# Side chains at the interface of a GABARAPL2 minibinder

The starting design was a 66-residue helical minibinder, set against gamma-aminobutyric acid receptor-associated protein-like 2 (GABARAPL2) from Protostomia.

Starting design: QPPMENGKERLTELFFQLILVMKKPMGKGDFKKLDEVFDEFMEKYGRNGTAEENEKRMIELIKERQ

Target: MKFKFKEEHTFEHRKLESGKIRTKYPERIPVIVERDPKSHIISIDKRKFLVPNDISVAQFMWIIRKRIQLPSEKAIFLFVGKVLPQSSASMGQIYEEHGDEDGFLYIAYSGENTFGENVVTHQL

The predicted pose of the binder on its target:
């Protein structure tokens, strides 16, 4: 997936920005959230989040649902690259394992599970 | 605490604050409780209050559902 944030900003600018954020807010991680363009789910109106290290992926999914006002019966999936991260993992752990070389963590969200015909509904 | 605030940024920070105040692993029932607590918080207080005031308000609402 191509992130618009990467297309709109040079690597040098993104690296400088993430570095400033990490220095000023060491207990937070800079996260870019964008909709998978193949999905019909509601678009988010904000892409950049400063996320506390110690919240879980499941808790961050709840925040995304609330931000886009997704009805409780609708599914959402968060992808880091092509992988659905474990919902119990902390966002800090995901950042250490999957953070981009520019210092941002990139997350795509979708209303569809792209790994098969089975739909997994995450109850939040 | 964090960067430049507007109405939507205040909302996101309230989401983070509520999650951190609950301080327990999120299970299926916990997200329903999060929704209920957040909805009542917004009804009573909106986006108003200091971080300290809102922490106390959130703790009270959580206890009411224990």
């Amino acid at each position: 997936m191509k992130f618009k944030f990467k297309e709109e900003h040079t690597f040098e600018h993104r690296k400088l920005e993430s570095g400033k954020i990490r220095t000023k807010y060491p207990e937070r991680i800079p996260v870019i959230v964008e909709r998978d363009p193949k999905s019909h789910i509601i678009s988010i109106d904000k892409r950049k989040f400063l996320v506390p290290n110690d919240i879980s992926v499941a808790q961050f999914m709840w925040i995304i649902r609330k931000r886009i006002q997704l009805p409780s019966e609708k599914a959402i999936f968060l992808f880091v690259g092509k992988v659905l991260p474990q919902s119990s993992a902390s966002m800090g752990q995901i950042y250490e394992e999957h953070g981009d070389e520019d210092g941002f963590l990139y997350i795509a969200y979708s209303g569809e599970n792209t790994f098969g015909e089975n739909v997994v509904t995450h109850q939040l | 605490q964090p960067p430049m605030e507007n109405g939507k940024e205040r909302l996101t920070e309230l989401f983070f604050q509520l999650i951190l105040v609950m301080k327990k692993p999120m299970g299926k029932g916990d997200f329903k409780k999060l929704d209920e607590v957040f909805d009542e918080f917004m009804e009573k207080y909106g986006r108003n209050g200091t971080a300290e005031e809102n922490e106390k308000r959130m703790i009270e609402l959580i206890k009411e559902r224990q």

The binder's first helix laid Phe15, Phe16, Ile19 and Leu20 across a largely hydrophobic target surface that included Pro52, Ile55, Trp62 and Ile63. Its second helix gathered Phe31, Leu34, Asp35 and Phe38 around the target's Trp62, and salt bridges reached the target's Arg28, Asp45, Lys46 and Lys66.

Each candidate was made from the incumbent, the best design so far, and compared with it. All structures and outcomes were computed predictions, with none confirmed by experiment.

1. M26L with F38D scored below the incumbent. Binder Met26 had rested against target Gln59, and Phe38 against target Trp62. The candidate could not be placed reliably. A short, charged aspartate is probably a poor partner for a tryptophan ring, though either substitution could have been responsible.

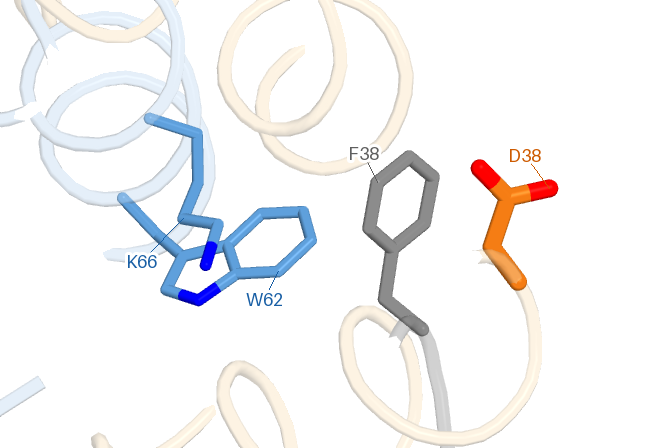
F38D laid onto the earlier pose near target Trp62 and Lys66, with the old side chain gray, the new one orange and target residues blue. Dashes in these pictures mark polar contacts in a single prediction; the text goes by what most predictions agree on, which may be fewer bonds.

2. K8N and F31K together also scored below the incumbent. Binder Lys8 had formed a salt bridge with target Asp45, while Phe31 had covered target Ala58, Gln59 and Trp62. The new pose was uncertain, but losing either the charge pair or the aromatic cover could explain the drop.

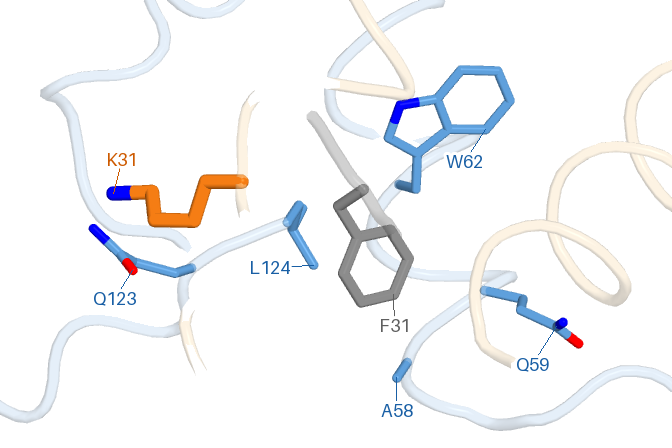
F31K laid onto the earlier pose, beside target Ala58, Gln59 and Trp62.

3. F15L scored above the incumbent and replaced it. Leucine kept the first helix in contact with target Trp62, Ile63 and Lys66, while binder Phe16 gained target Phe60 and binder Phe38 gained target Lys66. The smaller side chain may have let its neighbours settle closer.

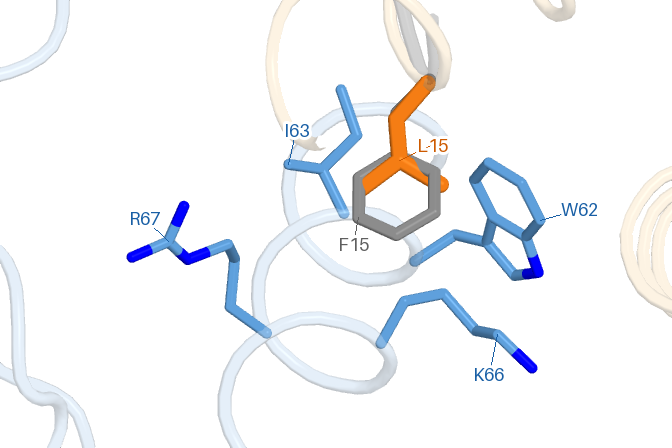
F15L among target Trp62, Ile63, Lys66 and Arg67.

4. Combining F16Y with L34V put the candidate far below the incumbent. Binder Phe16 had nestled among target Val51, Pro52, Ile55, Phe60 and Ile63, and Leu34 had touched target Trp62. No dependable pose emerged. Burying a tyrosine hydroxyl among nonpolar groups could be costly, as could shortening the leucine.

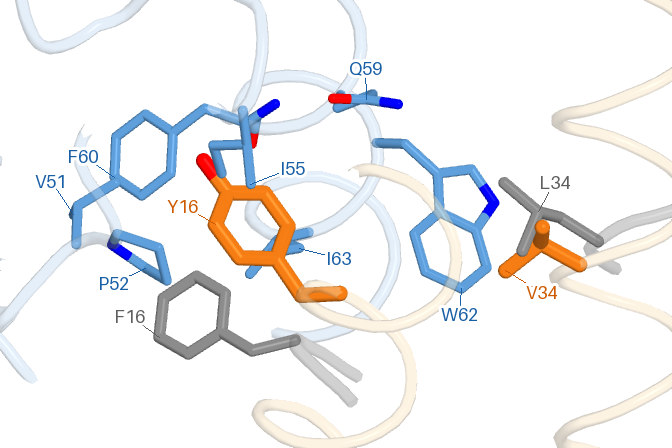
F16Y and L34V laid onto the earlier pose, with target Val51, Pro52, Ile55, Phe60 and Trp62.

5. F16I plus F38Y scored above the incumbent, and both were kept. Binder Ile16 retained only target Pro52 from the ring's former partners. Tyr38 met target Trp62 and Lys66 as phenylalanine had, and binder Leu11 picked up target Arg67. These contacts did not clearly explain the gain or assign it to either substitution.

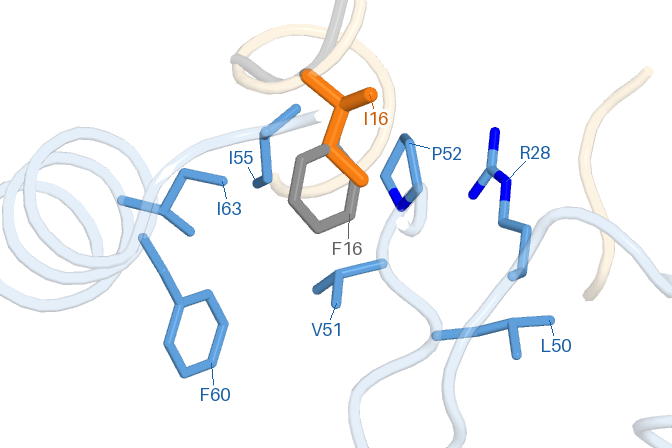
F16I facing target Val51, Pro52, Ile55 and Phe60.

6. L34V alone scored far below the incumbent. The binder's leucine had reached from the second helix to target Trp62, and with valine the complex could not be modelled with confidence. Valine is shorter and less suited to helices, so reach or helix stability may have suffered. This substitution might also account for candidate 4.

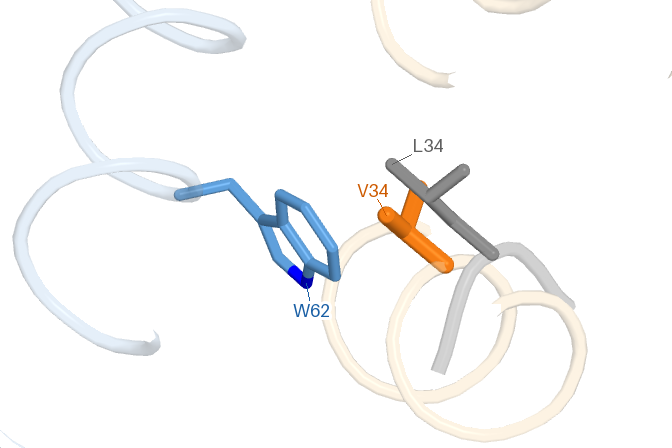
L34V beside target Trp62.

7. With I19R and D35N, the candidate fell far below the incumbent. Binder Ile19 had sat against target Gln59, Trp62 and Ile63, while Asp35 had made a hydrogen bond to target Trp62 and a salt bridge to target Lys66. The pose became unreliable, plausibly because the pair pushed a charge into a hydrophobic patch and removed a matched charge nearby.

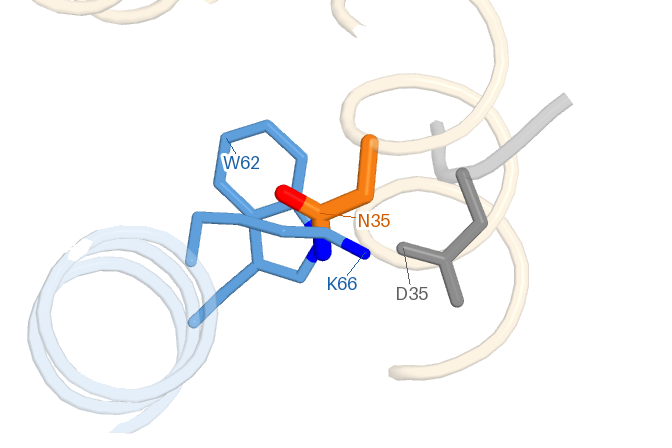
D35N laid onto the earlier pose, near target Trp62 and Lys66.

8. G29V scored above the incumbent and was carried forward. Glycine, in the loop between the binder's first two helices, had made no lasting target contact, whereas valine grazed target Gln59. So light a touch explains little, and valine may also have restrained the loop.

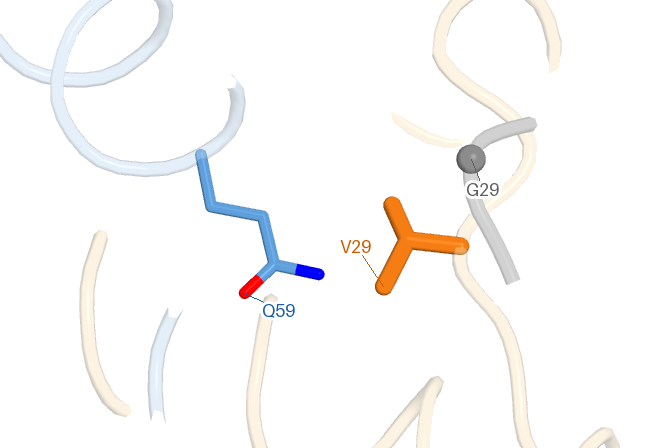
G29V near target Gln59, with the old binder laid onto the new pose.

9. The pairing of V21T and V29P scored below the incumbent. Binder position 21 had no stable target contact before or after, and Pro29 met target Gln59 more fully than valine had. The cost may therefore have arisen within the binder, from a more polar first helix or proline's constraint on the loop.

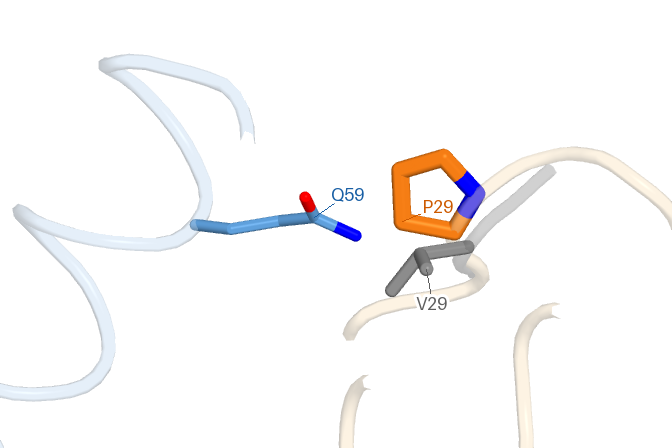
V29P beside target Gln59.

10. N6F with T12L scored about level with the incumbent, and neither was kept. Binder Phe6 found a patch that asparagine had left alone, including target Ile21, Pro30, Ile32 and Phe104. Leu12 kept target Phe49 and added Ile63. The pose shifted too, bringing binder Met4 against target Phe5, His9 and His13, yet the new contacts brought no net benefit.

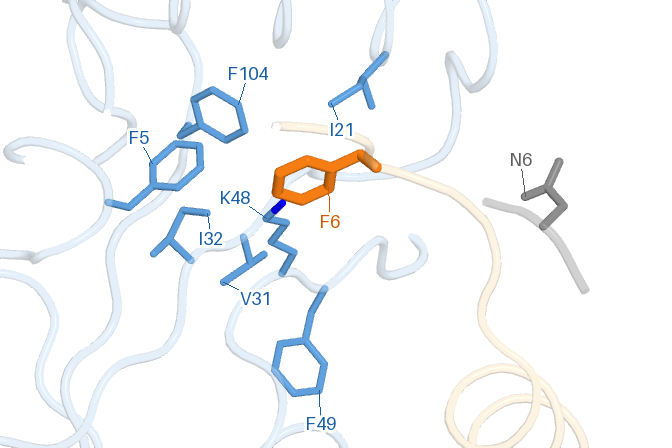
N6F among target Ile21, Ile32, Phe49 and Phe104, with the old binder laid onto the new pose.

11. M4K and N54M left the candidate far below the incumbent. In the binder's opening loop, Met4 had lain against target Lys48, Phe49 and Leu50, contacts that lysine did not hold. Binder position 54, in the third helix, stayed off the interface. Lost hydrophobic packing is the more visible explanation, although M4K was not tested alone.

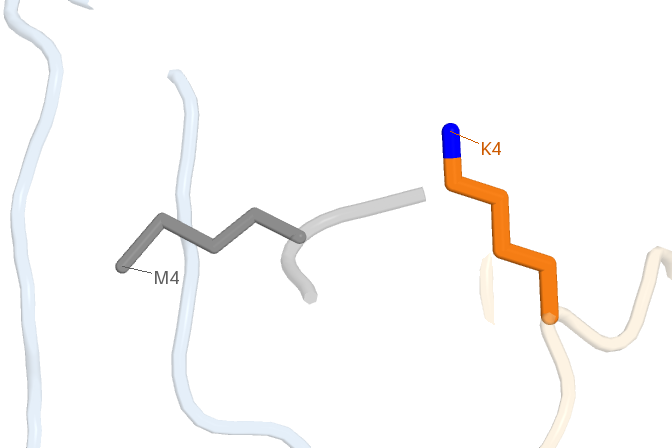
M4K, with the old binder laid onto the new pose and no target residue close enough to draw.

12. E9M together with P25E scored above the incumbent, and both were retained. Binder Glu9 had only brushed target Lys46 and Arg67, and neither Met9 nor either residue at position 25 held a target contact. Elsewhere, binder Val29 settled against target Gln59, while binder Arg10 approached the like-charged target Lys46. These mixed changes left the gain unexplained.

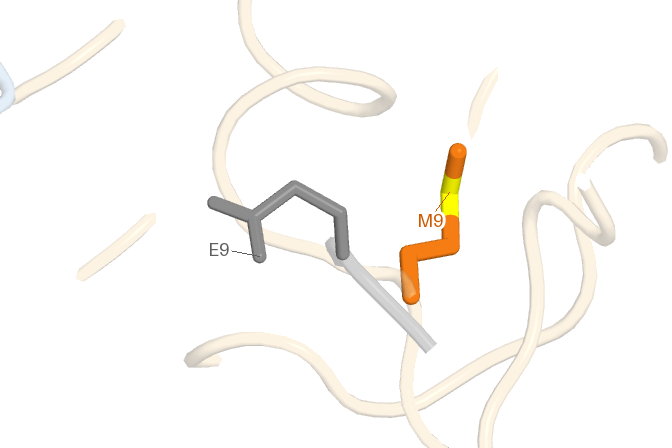
E9M, with the old binder laid onto the new pose and no target residue within drawing range.

13. K23R plus M58F roughly tied with the incumbent, which stayed. Binder Arg23 preserved lysine's hydrogen bond to the backbone of target Asp54 and added a salt bridge to its side chain. Binder position 58 remained out of contact. Competition from water may have left the extra charge pair worth little.

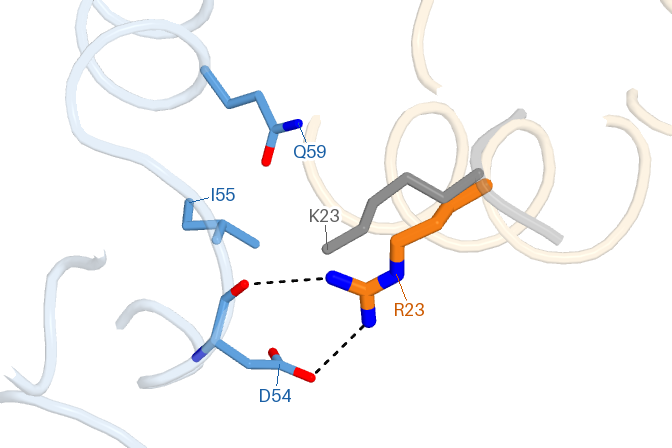
K23R near target Asp54, Ile55 and Gln59.

14. The candidate carrying Q1F and I19W scored far below the incumbent. Binder Gln1 had skimmed target Tyr25, whereas Phe1 reached target Ile21, Lys48, Phe49 and Leu50. Binder Trp19 hydrogen-bonded to target Gln59 but lost isoleucine's contacts with Trp62 and Ile63. Binder Lys23, Val29 and Tyr38 also lost contacts, suggesting that the bulky tryptophan wedged the surfaces apart, though Q1F may have contributed.

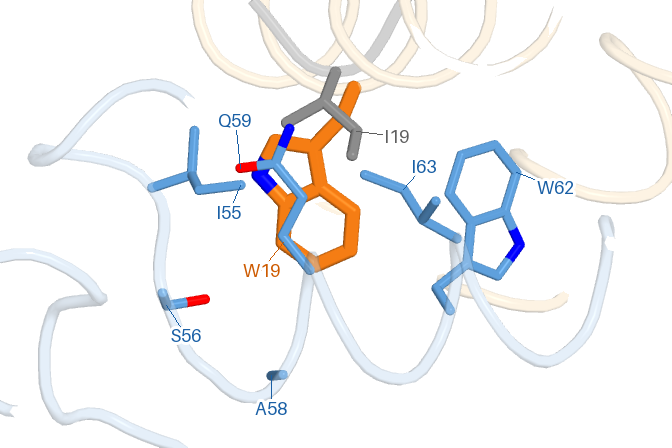
I19W among target Ile55, Gln59, Trp62 and Ile63.

15. F31Q with Y38E scored below the incumbent. Where binder Phe31 had covered target Ala58, Gln59 and Trp62, glutamine hardly reached Trp62. Binder Glu38 kept tyrosine's partners and added a salt bridge to target Lys66, which apparently could not make up for the missing aromatic rings.

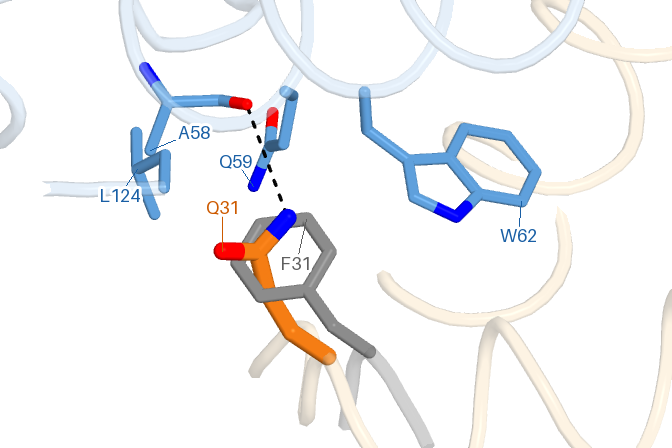
F31Q beside target Ala58, Gln59 and Trp62.

16. L15N scored about the same as the incumbent and was not adopted. Asparagine kept target Trp62 but gave up leucine's contacts with target Ile63 and Lys66. Since leucine had scored above phenylalanine, modest size may have mattered more here than hydrophobicity.

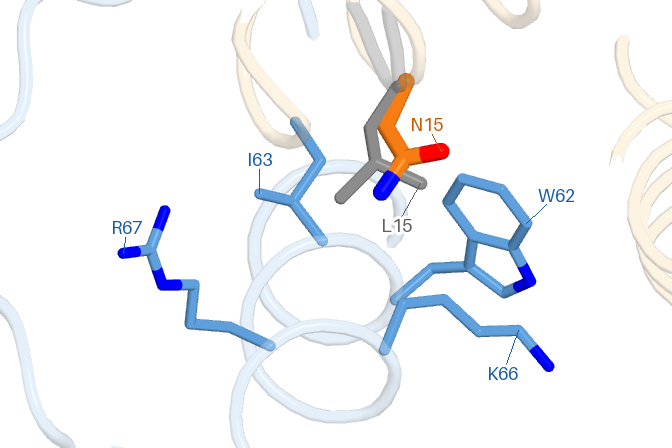
L15N near target Trp62, Ile63, Lys66 and Arg67.

The best design overall was candidate 12, which scored far above the start and had a confidently predicted interface. It carried E9M, F15L, F16I, P25E, G29V and F38Y.

Final design: QPPMENGKMRLTELLIQLILVMKKEMGKVDFKKLDEVYDEFMEKYGRNGTAEENEKRMIELIKERQ

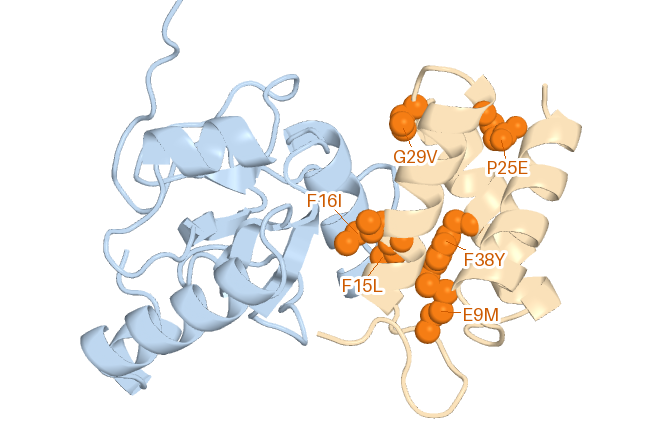
The final complex, with the target pale blue, the binder pale orange and side chains that differ from the start as orange spheres.

Against this target, the predictions favor a binder that encloses Trp62 and its helical neighbours in well-fitted, mostly hydrophobic side chains. On the binder, that means isoleucine at 19, leucine at 34 and aromatic rings at 31 and 38, with Asp35 as a polar partner for target Trp62 and Lys66. Of these, only position 34 was tested alone. The predictions also favor a side chain smaller than phenylalanine at binder position 15 and valine over glycine at 29, and they accommodate isoleucine at 16, against target Val51 and Pro52.

They disfavor shortening binder Leu34 to valine. With the doubt that attends paired substitutions, they also argue against charge or great bulk at 19, trading the rings at 31 and 38 for charged or small polar groups, and lysine at 4. Added contacts and salt bridges outside this core did not reliably improve predicted binding.